Client: Here is the target, a transcription regulatory protein or possibly one domain of it: MSRTYSVRGLGSRILTHLSASPNNLAGIRSAIAADVQEGRAIWHCLGALIEDGLVDRSGPIYVITAEGLDALAVMDAGHPFTAATPGVRYFPRAAA

And here is the starting nanobody: QVQLVESGGSLVQPGGSLRLSCAASGRRSSIYTMGWFRQAPGKEREFVAAIRWYRGTTNYADSAKGRFTLSRDNTKNTVYLQMNSLKPDDTAVYYCAAQERYSRSYSEESFDYWGQGTQVTVSS

Here is the predicted structure of the unmutated complex.
């Protein structure tokens, strides 16, 4: 299972904002939400970004991770970013 | 489809150095990570090193830290593994691998493309 973030989608815009500075939910909404519907979507998208390890949360503050910076660099180059299933531990394939 | 071709595997004395190359061809626009795994006879394939393509950030297995350096040539679709202070325990087939799907871990199943391997033998 995996989640794909579009080049100019909400995830990309959130990561771009957080790459400049950490912020709380209200600050992120104020900076990028065009309306109430997008404001709600930001909250859900932050949850997905945290689940995928692209954003961390420290109290009320959201911070982009190294993985989030990698994702942003892919999307800045014009490619969608596909994350693996969050929290899944990958084990080596069967012994040779 | 991406094709990976390794080269540079050789016989080398303990303490010696060797540089492996992996050339990528085909569609490159979706590759997030390129890296190296190795498999010694009778052992499981293990992670050695990887580079996140767009930011150039490198990560190394504990066995490689301080001795191996992974780099890329921005003008070629090529990554290099410089291996110094080689030990007999480094004897293995070295595989180039690439992720088209991002993963925080460098587990074998997170890599989507694999080269055919190049043999490195460290022996007197």
């Amino acid at each position: 299972m995996s989640r794909t973030y579009s080049v100019r989608g909400l995830g990309s815009r959130i990561l771009t904002h957080l790459s400049a500075s950490p912020n709380n939910l209200a600050g992120i909404r104020s900076a990028i939400a065009a309306d109430v519907q997008e404001g709600r979507a930001i909250w859900h998208c932050l949850g997905a970004l945290i689940e995928d390890g692209l954003v961390d949360r420290s109290g009320p503050i959201y911070v982009i991770t190294a993985e989030g910076l990698d994702a942003l660099a892919v999307m800045d180059a014009g490619h969608p970013f596909t994350a693996a299933t969050p929290g899944v531990r990958y084990f080596p394939r069967a012994a040779a | 489809q991406v094709q990976l071709v390794e080269s540079g595997g050789s016989l080398v004395q303990p303490g010696g150095s060797l540089r492996l190359s992996c050339a990528a061809s085909g569609r490159r626009s979706s590759i997030y990570t390129m890296g190296w795994f190795r498999q010694a006879p009778g052992k499981e394939r293990e992670f050695v090193a990887a580079i996140r393509w767009y930011r150039g950030t490198t990560n190394y297995a504990d066995s490689a830290k301080g001795r191996f350096t992974l780099s890329r040539d921005n003008t070629k679709n090529t990554v290099y593994l410089q291996m110094n202070s080689l030990k007999p325990d480094d004897t293995a087939v070295y595989y180039c691998a690439a992720q088209e799907r991002y993963s925080r871990s460098y587990s074998e199943e997170s890599f989507d493309y694999w080269g055919q391997g190049t043999q490195v033998t460290v022996s007197s």

How does it sit?

Consultant: All structures and binding outcomes here come from computation, not measurement. Numbering runs sequentially along each chain, with no antibody scheme.

The binder's CDR2 lies against a target helix. Its R52 and R55 form salt bridges with target D70, and R55 also touches L69 and A73. Binder Y54 covers target A73, V74, A77 and H79, hydrogen bonding to the last. In CDR1, Y32 rests on target V74, F81 and T82 and bonds to the backbone of P80 and T82.

In CDR3, Y102 contacts target E67 and F81 and makes backbone hydrogen bonds with T82 and A84. Binder R104 meets target G53 and E67, while S107 and E109 reach target Y90.

Client: What does Y54N do in the binder's CDR2?

Consultant: Predicted binding is sharply reduced, and the candidate has no reliable pose. Asparagine can still hydrogen bond, but it is probably too small and polar to replace a ring covering target A73, V74 and A77.

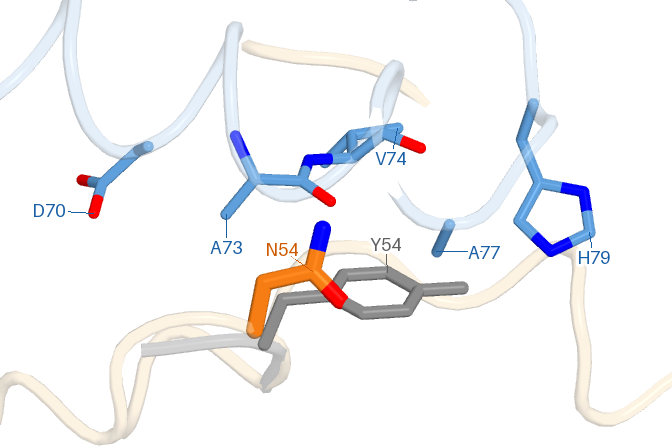
Y54N near target A73, V74, A77 and H79, with the old side chain gray, the new one orange and target residues blue. In every panel, a dashed line is a polar contact in that particular model; the text counts only contacts that most of the models share.

Client: What about Y32F+Y102N+E108Q, across CDR1 and CDR3?

Consultant: Predicted binding is greatly reduced, with no trustworthy placement. Phenylalanine lacks the hydroxyl that may link Y32 to the target backbone, and asparagine removes the ring beside target F81. Binder E108 has no steady contact to lose, but the substitutions cannot be judged separately.

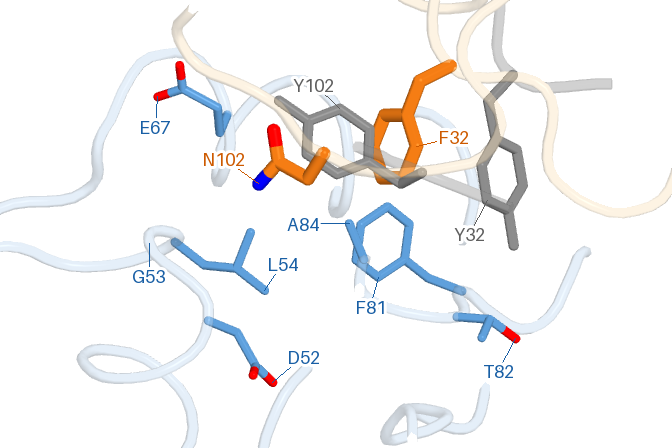
Y102N and Y32F near target E67, F81, T82 and A84.

Client: And T57S+E109Y+D112R, in CDR2 and CDR3?

Consultant: Predicted binding is improved, making this the best design so far. The contacts do not explain why. Binder position 57 still grazes target D70, position 109 loses its contact with target Y90, and 112 has no steady partner before or after. Hydrogen bonds from Y32 to target P80 and from Y102 to T82 and A84 also disappear. Removing acidic side chains might suit a site bearing E67 and D70, but no single substitution can take the credit.

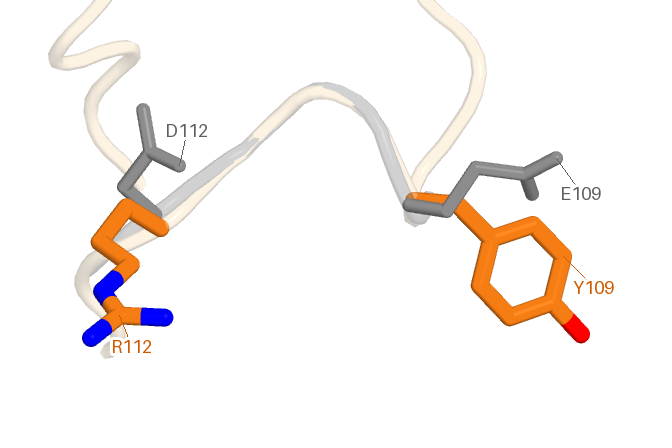
E109Y and D112R, with no target residue close enough to draw.

Client: Building on that, how does S29A+Y32P+R55K fare?

Consultant: It has much reduced predicted binding and no dependable pose. Binder S29 only brushes target H79, but proline removes the ring against V74 and F81 and constrains CDR1. Lysine keeps the charge of R55, yet may fail to reach both target D70 and the A66 backbone, as arginine now does.

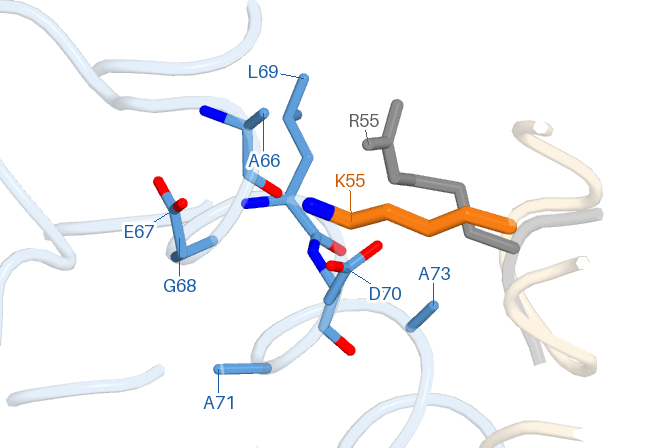
R55K near target A66, L69, D70 and A73.

Client: What happens with R52E+Y54H+R55G, all in CDR2?

Consultant: Predicted binding is heavily reduced, and the binder finds no convincing position. Both salt-bridging arginines go, and glutamate would put a negative charge near target D70. Histidine also offers the helix a smaller, more polar ring. Any of these could contribute.

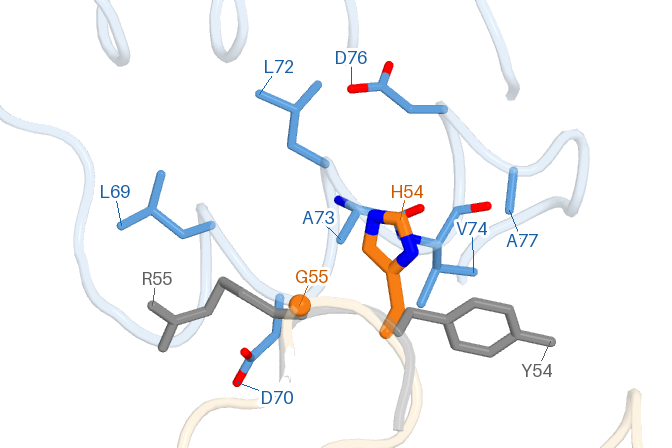
R55G and Y54H near target L69, D70, A73, V74 and A77.

Client: How about R52Q+S57H+Y102R?

Consultant: The reduction in predicted binding is large, and the pose is uncertain. Neutral glutamine cannot form a salt bridge with target D70, and histidine adds bulk nearby. In the best design so far, Y102 hydrogen bonds to D70 while lying against E67 and F81. Arginine could suit those acids, but evidently does not rescue this combination.

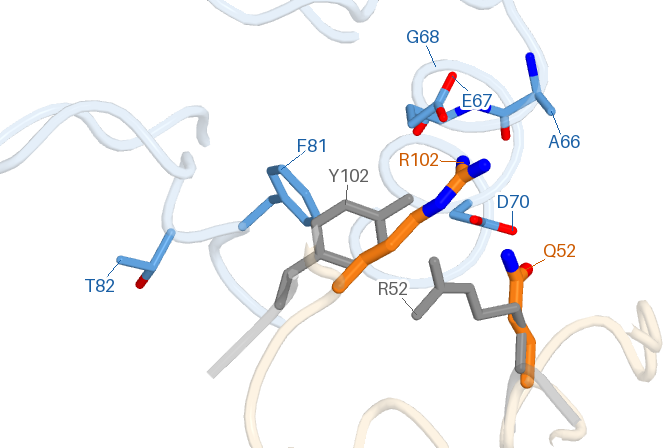
Y102R and R52Q near target E67, D70 and F81.

Client: What does R55Y do alone?

Consultant: It leaves predicted binding severely reduced, without a credible pose. Tyrosine could in principle cover target L69 and A73, but has no positive charge for D70. This suggests that bulk alone cannot replace arginine here.

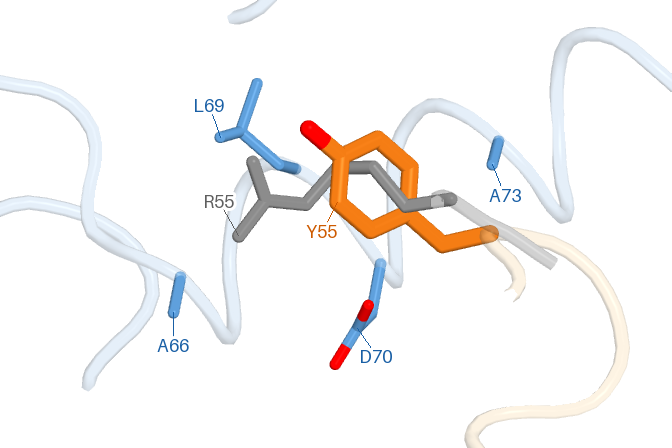
R55Y near target A66, L69, D70 and A73.

Client: And R52D alone?

Consultant: Predicted binding is strongly reduced, with no settled placement. A long, positive partner for target D70 becomes a short, negative one. The lost salt bridge probably matters, and repulsion may add to the cost.

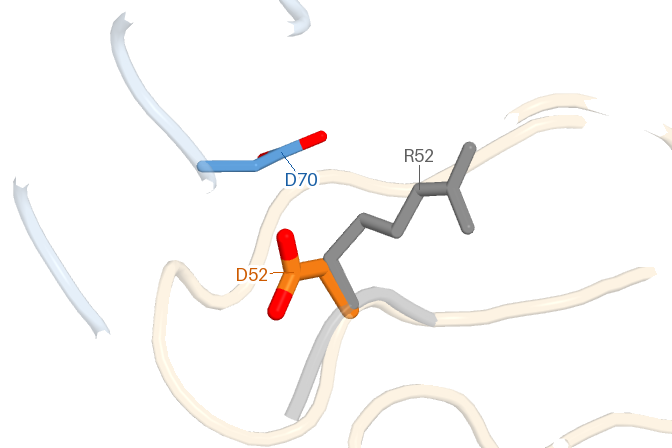
R52D near target D70.

Client: What comes of Y32L+R52K+Y54L?

Consultant: This candidate shows greatly reduced predicted binding and cannot be placed reliably. The leucines are hydrophobic but lack the broad rings that cover target V74, F81 and the nearby alanines. Lysine retains the charge for D70 without arginine's forked hydrogen-bonding tip. General chemical resemblance seems insufficient somewhere in this set.

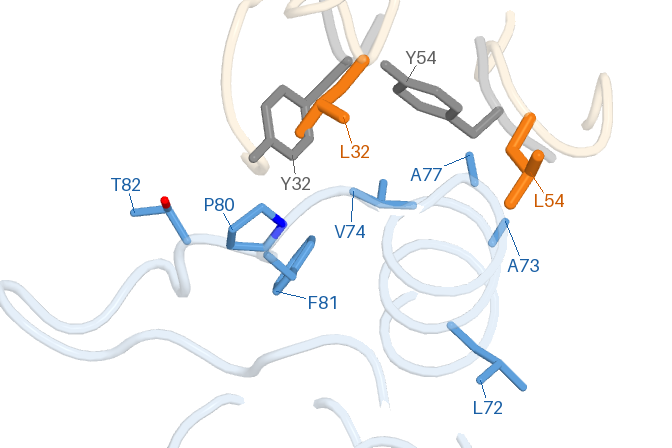
Y54L and Y32L near target A73, V74, A77 and F81.

Client: How does S29A+Y32W+Y102S compare?

Consultant: Predicted binding is far reduced, and no clear pose emerges. Tryptophan may fit poorly between target V74 and F81, while serine is probably too short to span E67, D70 and F81. Binder S29 makes little contact, though its part is not isolated.

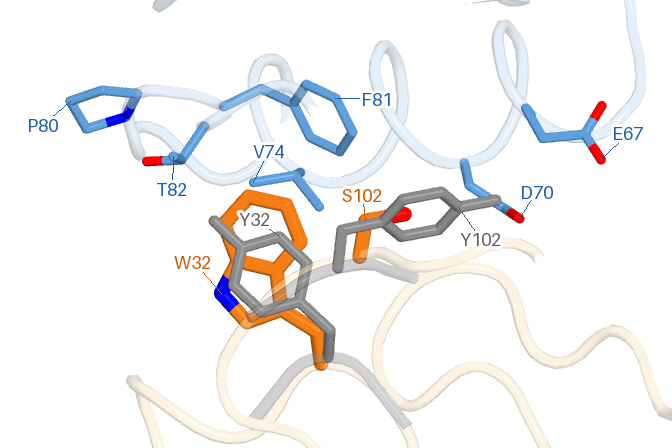
Y32W and Y102S near target E67, D70, V74 and F81.

Client: What about R52Y+Y102F+R104I?

Consultant: Here predicted binding is steeply reduced, with the placement unresolved. Each substitution removes a polar feature: the charge of binder R52 and the hydroxyl of Y102, both near target D70, and the charge of R104. That arginine lies against target E67 and bonds to the backbone of target D52. This acidic surface probably favors the polar groups.

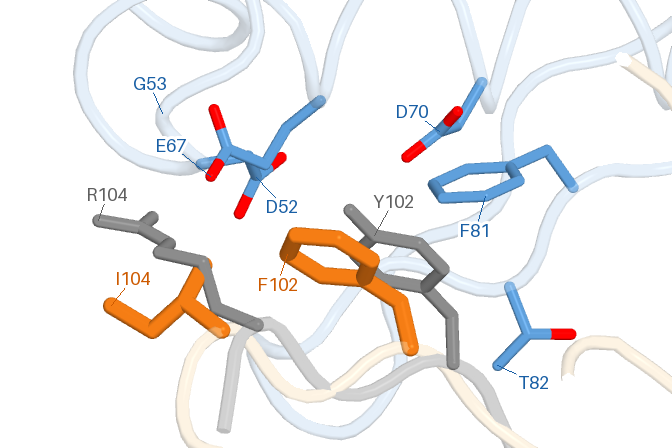
Y102F and R104I near target D52, E67, D70 and F81.

Client: And R104K by itself, in CDR3?

Consultant: It gives improved predicted binding and becomes the best design so far. Lysine stays against target E67 and keeps the positive charge, so the lost hydrogen bond to target D52 appears dispensable. Elsewhere, binder R101 gains contact with target V88, perhaps because the loop settles differently.

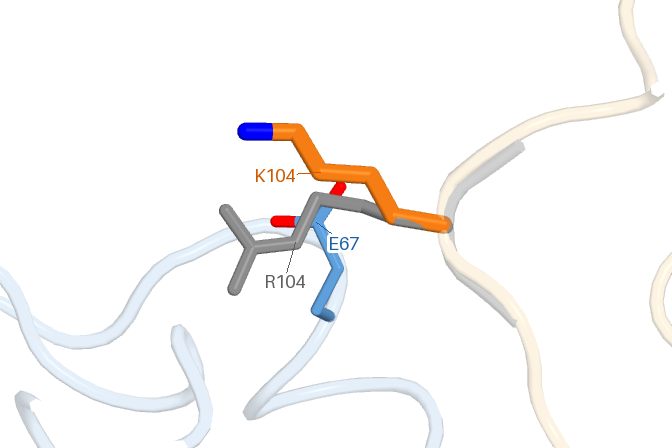
R104K near target E67.

Client: With K104 in place, what does R101K do?

Consultant: Predicted binding is reduced. Arginine rests on target V88 and hydrogen bonds to Y90, whereas lysine holds no steady contact. Since the charge is the same, arginine's reach and flat tip probably matter here.

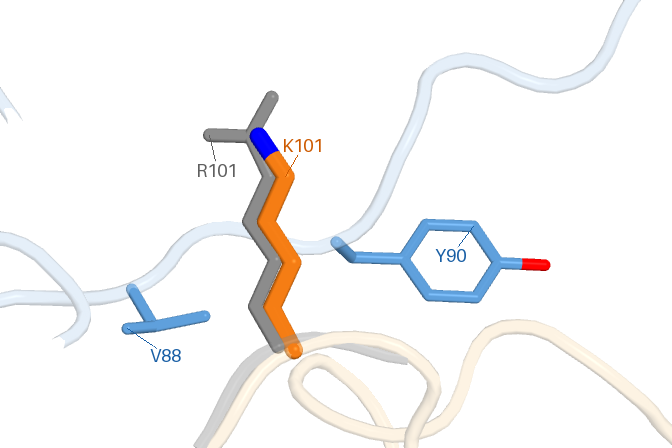
R101K near target V88 and Y90.

Client: How does R52E+R101Y+R112K turn out?

Consultant: Predicted binding is drastically reduced, with no reliable pose. The substitutions replace the arginine at target V88 and Y90, as well as R112, which now also touches Y90. The charge reversal facing target D70 might be enough by itself, judging from R52D.

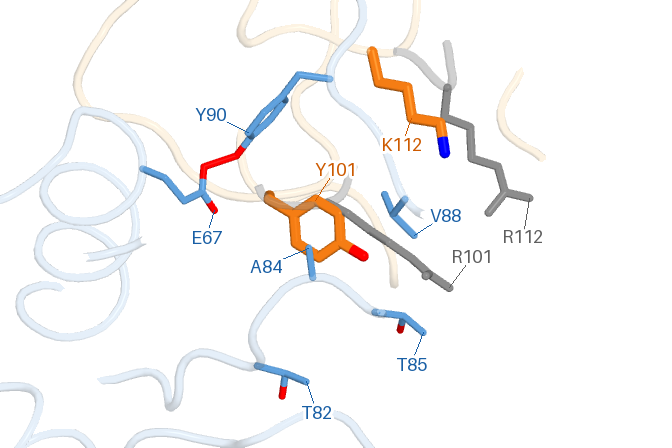
R101Y and R112K near target T85, V88 and Y90.

Client: What about Y32G+S110R+F111P?

Consultant: It brings a large reduction in predicted binding, and the pose is doubtful. Glycine strips away the side chain that meets target V74, F81 and the T82 backbone. Binder S110 and F111 only skim target Y90, but a bulky arginine and a rigid proline could reshape CDR3.

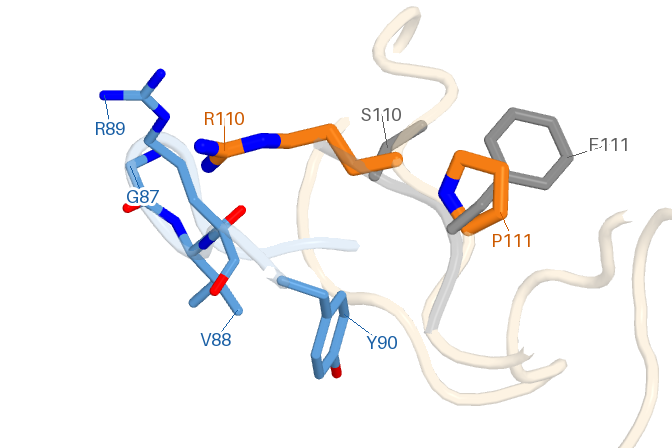
S110R and F111P near target V88, R89 and Y90.

Client: And S110T, in CDR3?

Consultant: Predicted binding is improved, so this substitution is kept. Threonine grazes target Y90 just as serine does, while the binder's framework R45 gains a hydrogen bond to the backbone of target R93. The extra methyl may steady the loop, but the local contacts do not show it.

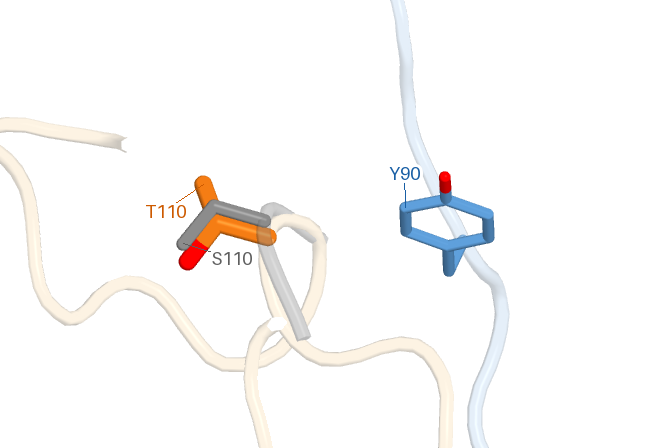
S110T near target Y90.

Client: Which design is best overall?

Consultant: The one carrying T57S+R104K+E109Y+S110T+D112R. Its predicted binding is greatly improved over the start, with moderate confidence in the modelled interface. Its sequence is: QVQLVESGGSLVQPGGSLRLSCAASGRRSSIYTMGWFRQAPGKEREFVAAIRWYRGSTNYADSAKGRFTLSRDNTKNTVYLQMNSLKPDDTAVYYCAAQERYSKSYSEYTFRYWGQGTQVTVSS

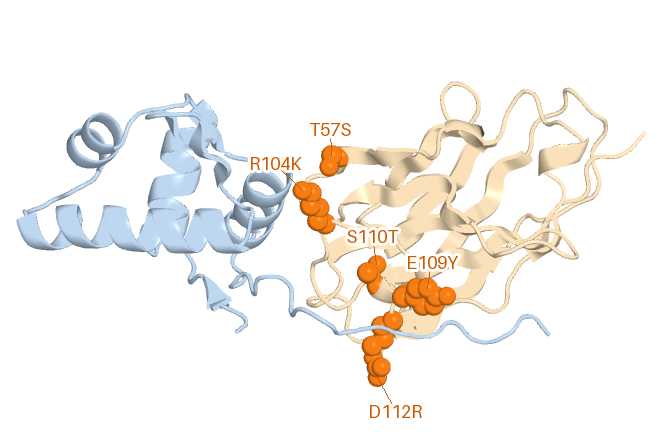
The whole final complex, with the target pale blue, the binder pale orange and side chains that differ from the start as orange spheres.

Client: So what does this target want from a binder?

Consultant: The predictions favor positive and hydrogen-bonding groups at the acidic part of its helix: binder R52, R55 and Y102 around target D70, and K104 beside E67. They favor tyrosines on the neighboring nonpolar surface, with Y54 over target A73, V74 and A77, Y32 on V74, and Y102 reaching F81. Single substitutions support R52, Y54 and R55, while Y32 and Y102 change only in combinations, so their case is weaker.

The target's C-terminal loop offers another foothold, where arginine is favored at binder 101 for V88 and Y90. In the final model, binder Y109 lies along target R89, F91 and P92 and pairs backbones with Y90. Binder R112 touches Y90, E108 and framework W114 meet P92, and R45 bonds to R93. Threonine is preferred to serine at binder 110, though it makes little contact.

The predictions argue against putting an acid opposite D70, giving up either arginine there, or shrinking the ring at binder 54. Even arginine to lysine depends on the site: it is favored at 104 and disfavored at 101.